# Substitutions in a minibinder against methylated-DNA--protein-cysteine methyltransferase

The starting design was an 81-residue minibinder that laid its second and third helices against a mostly helical surface of methylated-DNA--protein-cysteine methyltransferase.

Target: MVKQTSSGLTDVTDPTDESESAAQIRRTALYLTLAQVPEGKVVSYGQLAELAGLGRAARWVGRTLSQLPSDSKLPWHRVLGANGRISLPVGSPSGDEQRARLRMEGISILNNRVDIQRHGWRPVEHSG

Starting binder: MRELAERLLRRLERIMRRHLRRIPDRARARRAEEAYRRVIHALIRRAARSGSREEIREVARSLAESFPDVVDIIEEEARRQ

The two are predicted to dock like this:
């Protein structure tokens, strides 16, 4: 089902004996990178995957973050779908919590989207 | 810039090791340490490519501040398995 995404490019050694270590490395990279997203900024699932060095792993990121408890201290609420879309439904407990947290951070939500040109996180990567 | 990044990496590794002592399973702690080391090196080196000393320091500070939360999550996941 999703096994082709779990073998990501993070390891050149193919995964059997290292799959526990590789999985832990992938989750740690995701969590540390997610922790860097500042208040008032957002990223997409795909952007987060790329920033964490996981390549094209947006679905894996989304699934992994969905397993976090809703009271997690990681800023899961700052991760959105493509084009700033909030994928969790209005009226669901997690969807309402996400929207409330974003609004408390001063992030505007209009027609179920965040303006990623205004609120998108783009850590500096260019030096010249 | 290279000297700054190396100094911050050494500091981050010391802080990381302190927080990882909270993980009682030694094999899991050792694996977490290896994962953390790879990630903090990658993120600090990415920040160093910006050429901005302020960005490198900000990334290092943010990493250091997030270590307790990430350790808590690793422990929580281990408890749920």
């Amino acid at each position: 089902m999703v096994k082709q995404t779990s073998s990501g490019l993070t390891d050149v050694t193919d995964p059997t004996d290292e799959s526990e270590s590789a999985a832990q490395i992938r989750r740690t990279a995701l969590y540390l990178t997610l922790a860097q997203v500042p208040e008032g900024k957002v990223v997409s699932y795909g952007q987060l995957a790329e920033l964490a060095g996981l390549g094209r792993a947006a679905r894996w990121v989304g699934r992994t973050l969905s397993q976090l408890p809703s009271d997690s201290k990681l800023p899961w609420h700052r991760v959105l779908g493509a084009n700033g879309r909030i994928s969790l439904p209005v009226g669901s407990p997690s969807g309402d919590e996400q929207r409330a947290r974003l609004r408390m951070e001063g992030i505007s939500i209009l027609n179920n989207r965040v303006d990623i040109q205004r609120h998108g996180w783009r850590p500096v990567e260019h030096s010249g | 810039m290279r000297e700054l990044a190396e100094r911050l990496l050494r500091r981050l590794e010391r802080i990381m090791r302190r927080h990882l002592r909270r993980i009682p399973d030694r094999a899991r702690a050792r694996r977490a340490e290896e994962a953390y080391r790879r990630v903090i090196h990658a993120l600090i080196r990415r920040a160093a490519r910006s050429g901005s000393r302020e960005e490198i320091r900000e990334v290092a500070r943010s990493l250091a501040e997030s270590f307790p939360d990430v350790v808590d999550i690793i422990e929580e996941e281990a408890r749920r398995q």

Binder Tyr36, Val39, Leu63, Phe67 and Val70 surrounded target Leu32, while binder Arg49 and Glu77 formed salt bridges with target Glu125 and Arg27, respectively. All structures and binding outcomes here were computed, and none was measured. Each substitution was made in the template, meaning the best binder so far.

## 1. A35E

Binder Ala35, in helix 2, rested on target Ile25. With A35E, the complex was predicted to form far less readily. No reliable pose emerged, but a larger, charged side chain probably could not be buried there.

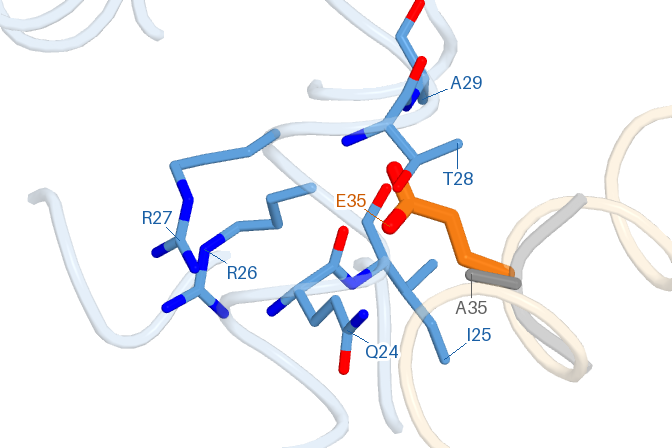
A35E overlaid on the earlier pose, with the old side chain gray, the new one orange and target Gln24 through Ala29 blue. Throughout, dashed lines are the polar contacts of just the one model drawn; the description keeps to bonds found in a majority of the models.

## 2. A32Y

Binder Ala32, in helix 2, only grazed target Gln24. With A32Y in place, modelled engagement was far worse than the template's. Tyrosine packed against that glutamine, but the binder lost its salt bridge to target Glu125 and its contact with target Val124, suggesting that the ring disturbed the helix's seating.

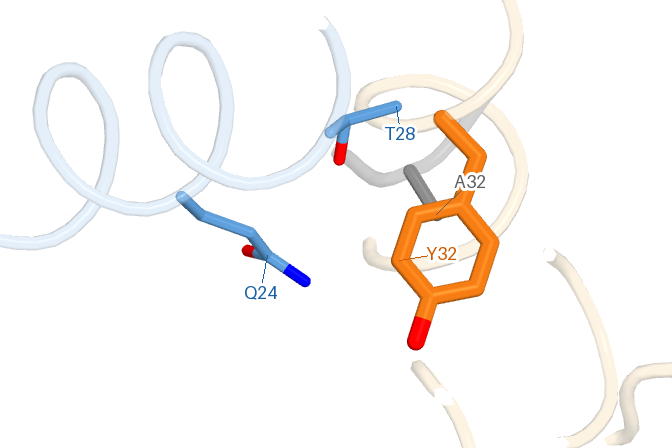
A32Y beside target Gln24 and Thr28.

## 3. R28E

Binder Arg28, also in helix 2, brushed target Gln24. R28E severely compromised predicted affinity and left no dependable pose. So slight a contact does not explain this, although repulsion from acidic target residues is possible.

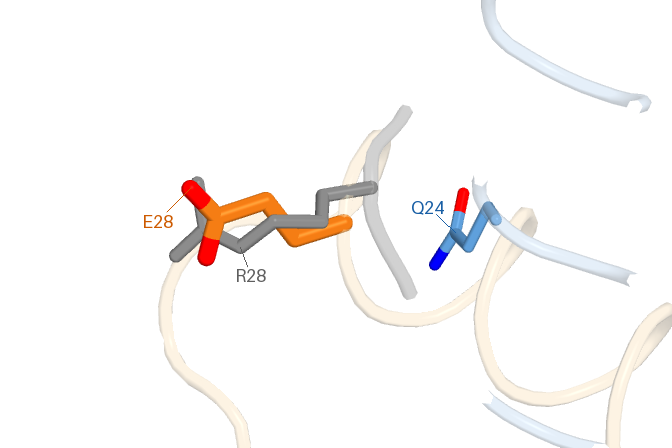
R28E overlaid on the earlier pose, near target Gln24.

## 4. L43Q

Binder Leu43, in helix 2, made marginal contact with target Thr33. The L43Q variant was predicted to bind more strongly and became the template. Glutamine lightly touched target Thr33 and Gln36, polar neighbours that may suit an amide better. Elsewhere, binder Arg28 and Arg31 gained hydrogen bonds to target Gln24, while polar links to target Leu51 and Glu125 disappeared.

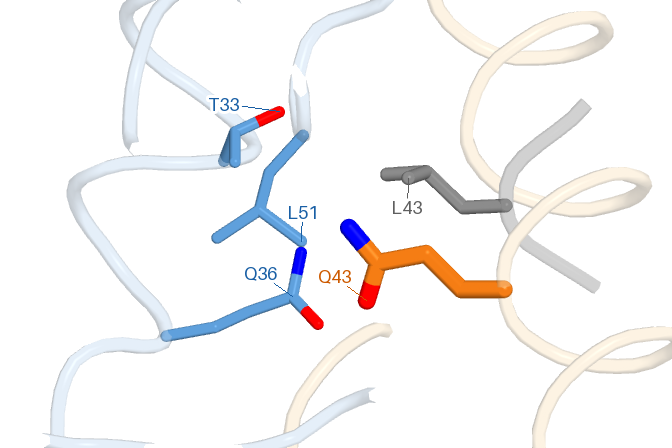
L43Q with target Thr33, Gln36 and Leu51.

## 5. Y36F

Binder Tyr36, in helix 2, lay against target Thr28 and Leu32. With Y36F, the complex was expected to form more readily, and the substitution was kept. Phenylalanine held both contacts, so the gain may reflect removing a hydroxyl that was costly to bury.

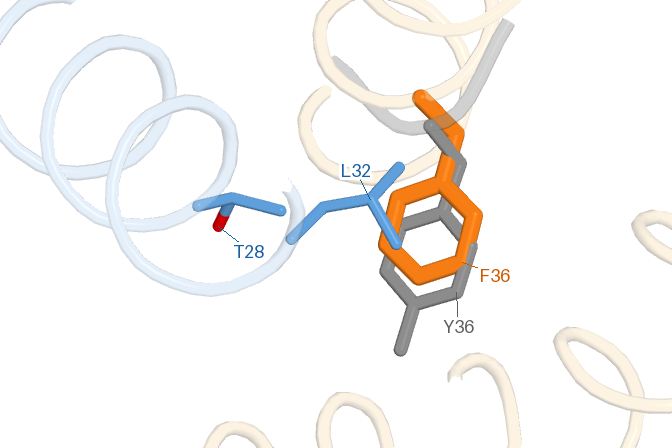
Y36F against target Thr28 and Leu32.

## 6. E34D

Binder Glu34, in helix 2, skimmed target Ile25. With E34D in place, computed engagement roughly matched the template, which was retained. Aspartate kept the charge and the glancing contact, and a new hydrogen bond from binder Gln81 to target Glu20 brought no evident benefit.

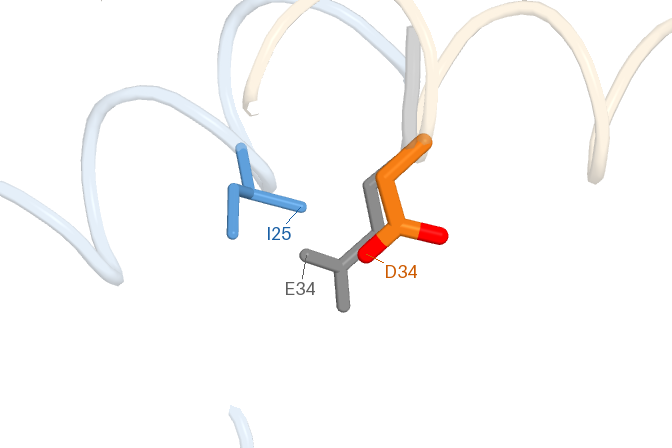
E34D next to target Ile25.

## 7. R46V

In this template, binder Arg46 on helix 2 leaned on target Val124. R46V left predicted affinity about the same and was not adopted. Valine made the same contact, suggesting that the charge contributed little.

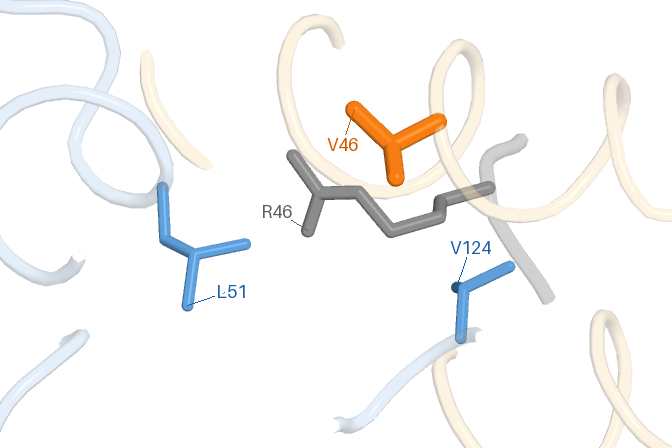
R46V with target Leu51 and Val124.

## 8. R38M

Binder Arg38, in helix 2, just reached target Ile25. The R38M variant bound more strongly in the prediction and became the template, carrying L43Q+Y36F+R38M.

Methionine made light contacts with target Ile25, Ala29, Ala52, Gly53 and Leu54, a largely nonpolar patch that probably suits it better than a charged group. Binder Val39 also reached target Ala52, and binder Gln43 gained a hydrogen bond to target Gln36 and packing on target Leu51. Binder Arg28 and Ser66 lost hydrogen bonds to the target.

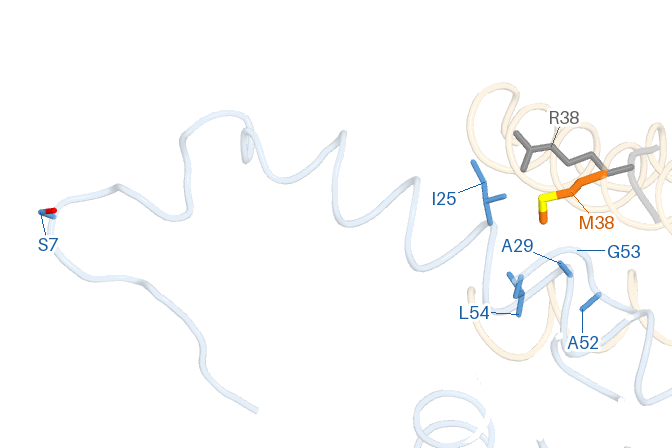
R38M among target Ile25, Ala29, Ala52, Gly53 and Leu54.

## 9. S62R

Binder Ser62, in helix 3, hydrogen-bonded to target Gln36. After S62R, the modelled complex formed far less readily. Arginine traded that bond for contact with target Pro38, and binder Gln43 lost its hold on target Gln36 and Leu51. The long side chain likely disrupted a polar cluster that serine fitted.

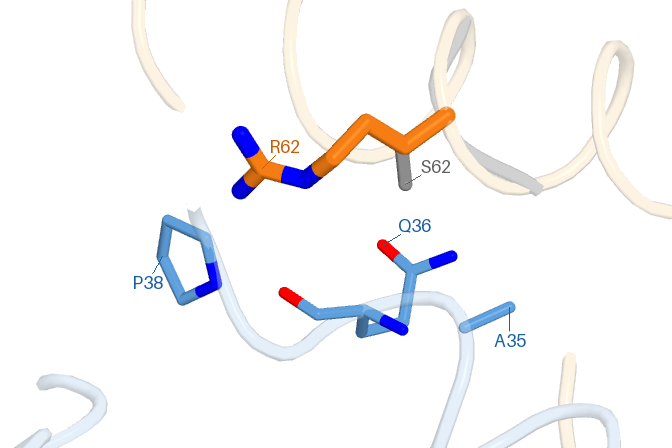
S62R with target Ala35, Gln36 and Pro38, the old binder overlaid on the new pose.

## 10. F67I

Binder Phe67, in helix 3, pressed on target Leu32. With F67I in place, predicted engagement was worse than the template's. Isoleucine scarcely reached that leucine, and packing on target Leu51 and Ala52 was lost. The branched side chain apparently lacked the ring's reach.

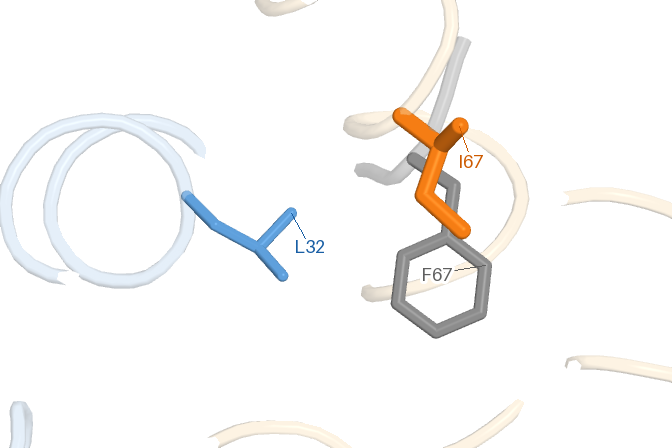
F67I facing target Leu32.

## 11. R31N

Binder Arg31, in helix 2, lay along target Ser21, Gln24 and Ile25, hydrogen-bonding to the glutamine. R31N spared computed affinity without improving it, so the template stood. Asparagine gave up packing on the glutamine but kept the hydrogen bond and the other contacts, which seemed sufficient.

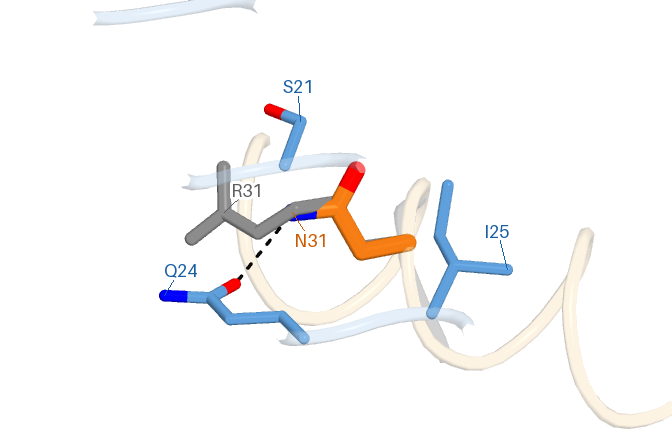
R31N with target Ser21, Gln24 and Ile25.

## 12. A27R

Binder Ala27, in helix 2, had no consistent target contact. The A27R variant was predicted to bind about the same and was set aside. Arginine formed a salt bridge with target Asp17, but such peripheral pairs compete with water, which may be why it added little.

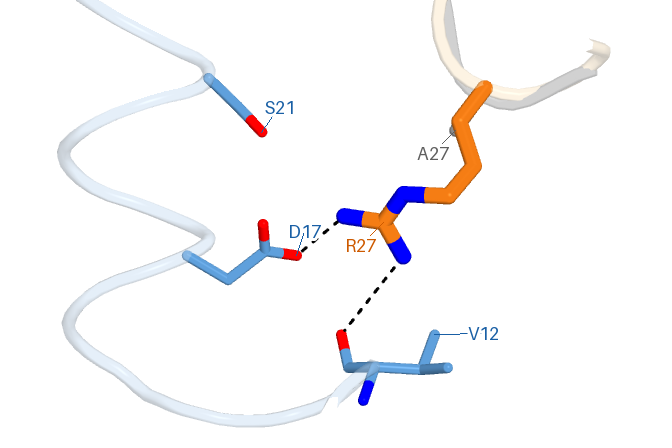
A27R near target Val12, Asp17 and Ser21.

## 13. L63G

Binder Leu63, in helix 3, sat against target Leu32 and Gln36. With L63G, the complex was expected to form far less readily. Only a faint contact with the glutamine remained, the pose shifted, and binder Gln43 let go of target Leu51. Glycine probably left a cavity and may have loosened the helix.

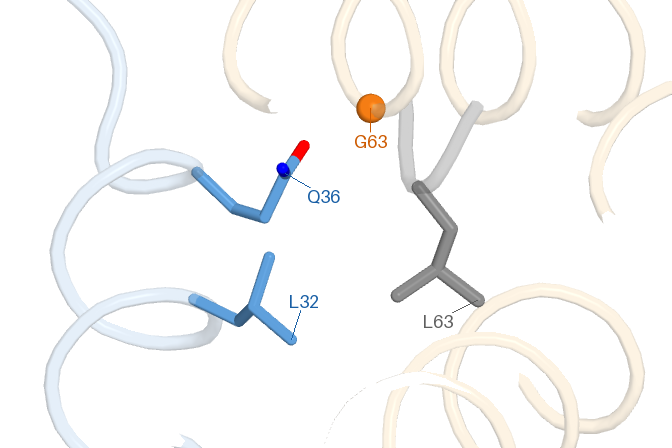
L63G opposite target Leu32 and Gln36.

## 14. F67V

F67V replaced the binder's helix 3 ring that packed against target Leu32. In the model, this variant engaged the target less well than the template did. Valine hardly touched the leucine, and binder Arg46 lost contact with target Leu51 and its salt bridge to target Glu125. As with isoleucine, short reach was the likely cause.

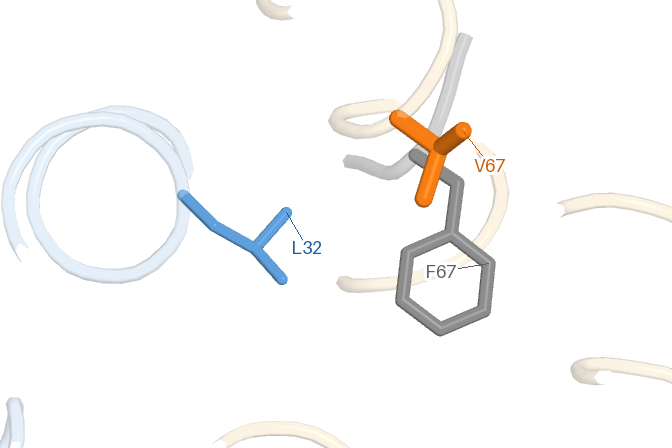
F67V beside target Leu32.

## 15. R46I

Binder Arg46 now touched target Leu51 and formed a salt bridge with target Glu125. R46I left expected affinity essentially unchanged and was not carried forward. Isoleucine packed against target Leu51 and Val124. Together with the valine variant, this suggested that nonpolar contact served about as well as charge here.

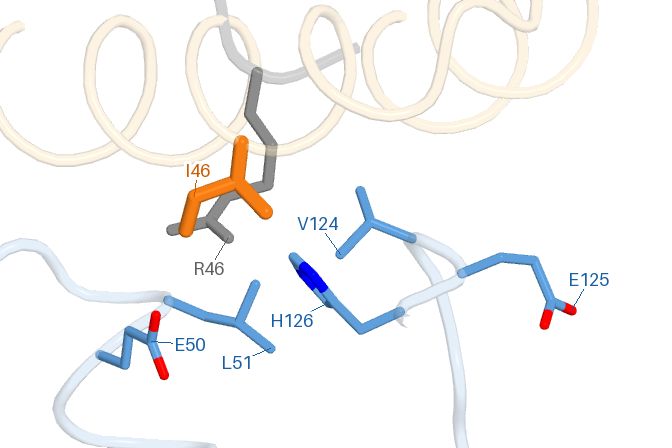
R46I with target Glu50, Leu51, Val124, Glu125 and His126.

## 16. V70R

Binder Val70, in helix 3, nestled against target Tyr31 and Leu32. The V70R variant was predicted to bind more weakly. Arginine instead contacted target Ala35 and hydrogen-bonded to its backbone. The pose moved, separating binder Phe36 from target Thr28 and binder Val39 from target Leu32. The new bond presumably could not repay the lost hydrophobic packing.

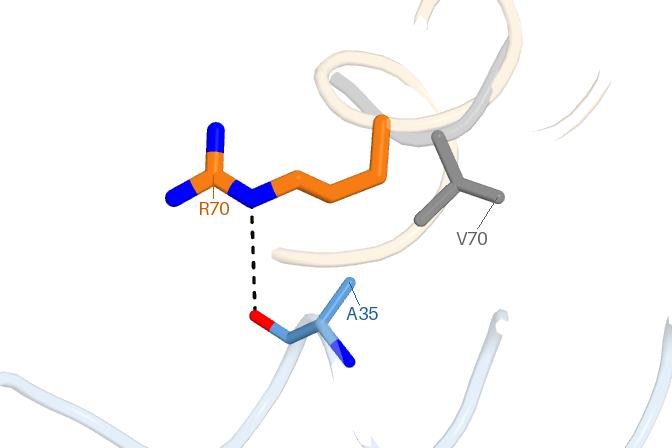
V70R near target Ala35, the old binder overlaid on the new pose.

## 17. A35L

Binder Ala35 was by now tucked against target Ile25, Thr28 and Ala29. With A35L, the computed complex formed far less readily. Leucine touched the same residues, but the pose shifted and binder Arg31 lost its contacts with target Gln24. Since glutamate also fared badly here, size was probably the main constraint.

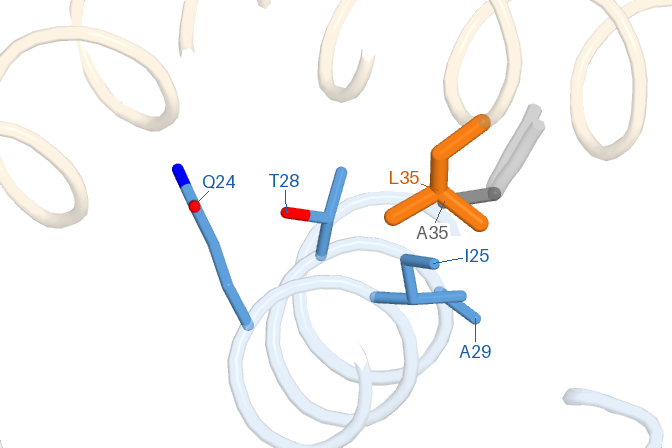
A35L among target Gln24, Ile25, Thr28 and Ala29.

## 18. F36W

Binder Phe36 spanned target Thr28 and Leu32. With F36W in place, predicted engagement fell below the template's. Tryptophan kept only the leucine contact, which binder Val39 and Leu63 lost, although binder Ile74 gained it. The larger ring likely crowded the cluster, consistent with phenylalanine also outperforming tyrosine.

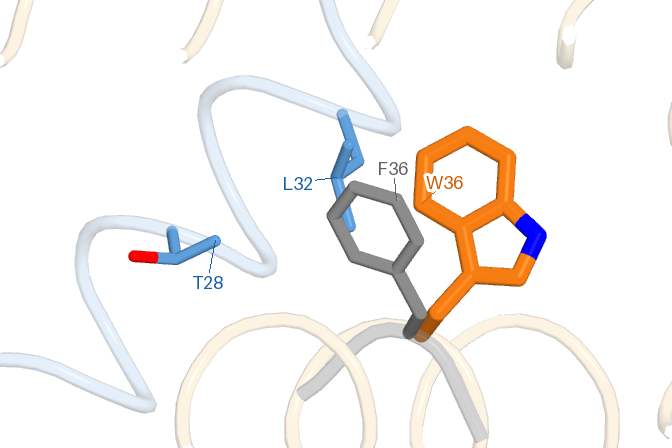
F36W with target Thr28 and Leu32.

## What the predictions favor

The best design was L43Q+Y36F+R38M, which had a confidently modelled interface and was predicted to bind far better than the starting design.

Final binder: MRELAERLLRRLERIMRRHLRRIPDRARARRAEEAFRMVIHAQIRRAARSGSREEIREVARSLAESFPDVVDIIEEEARRQ

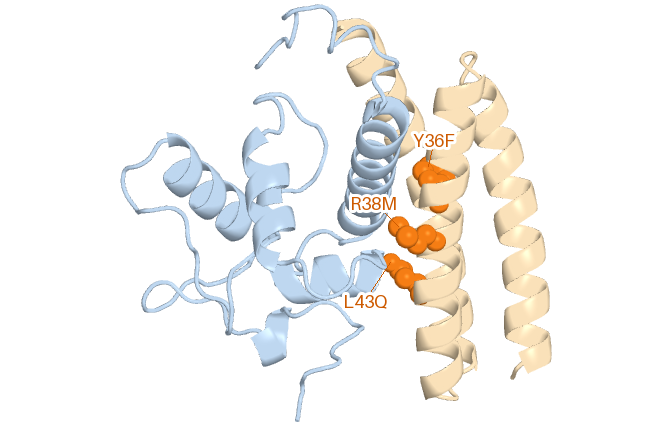
The final complex, with the target pale blue, the binder pale orange and the L43Q+Y36F+R38M side chains as orange spheres.

The predictions favor a closely fitted hydrophobic cluster around target Leu32, built from binder Phe36, Val39, Leu63, Phe67 and Val70. Next to it, they favor alanine at binder positions 32 and 35, and methionine at 38 facing the nonpolar patch near target Ala52. Target Gln36 appears best served by neutral hydrogen-bonding partners, binder Gln43 and Ser62. Binder Glu77 and Arg80 paired with target Arg27 and Asp71, but their importance went untested.

Binder positions 27, 31, 34 and 46 tolerated the substitutions tried, and gaining or losing a salt bridge there made little predicted difference. The models argue against adding bulk at binder positions 32, 35 or 36, shrinking 63 or 67, placing arginine at 62 or 70, and reversing the charge at 28.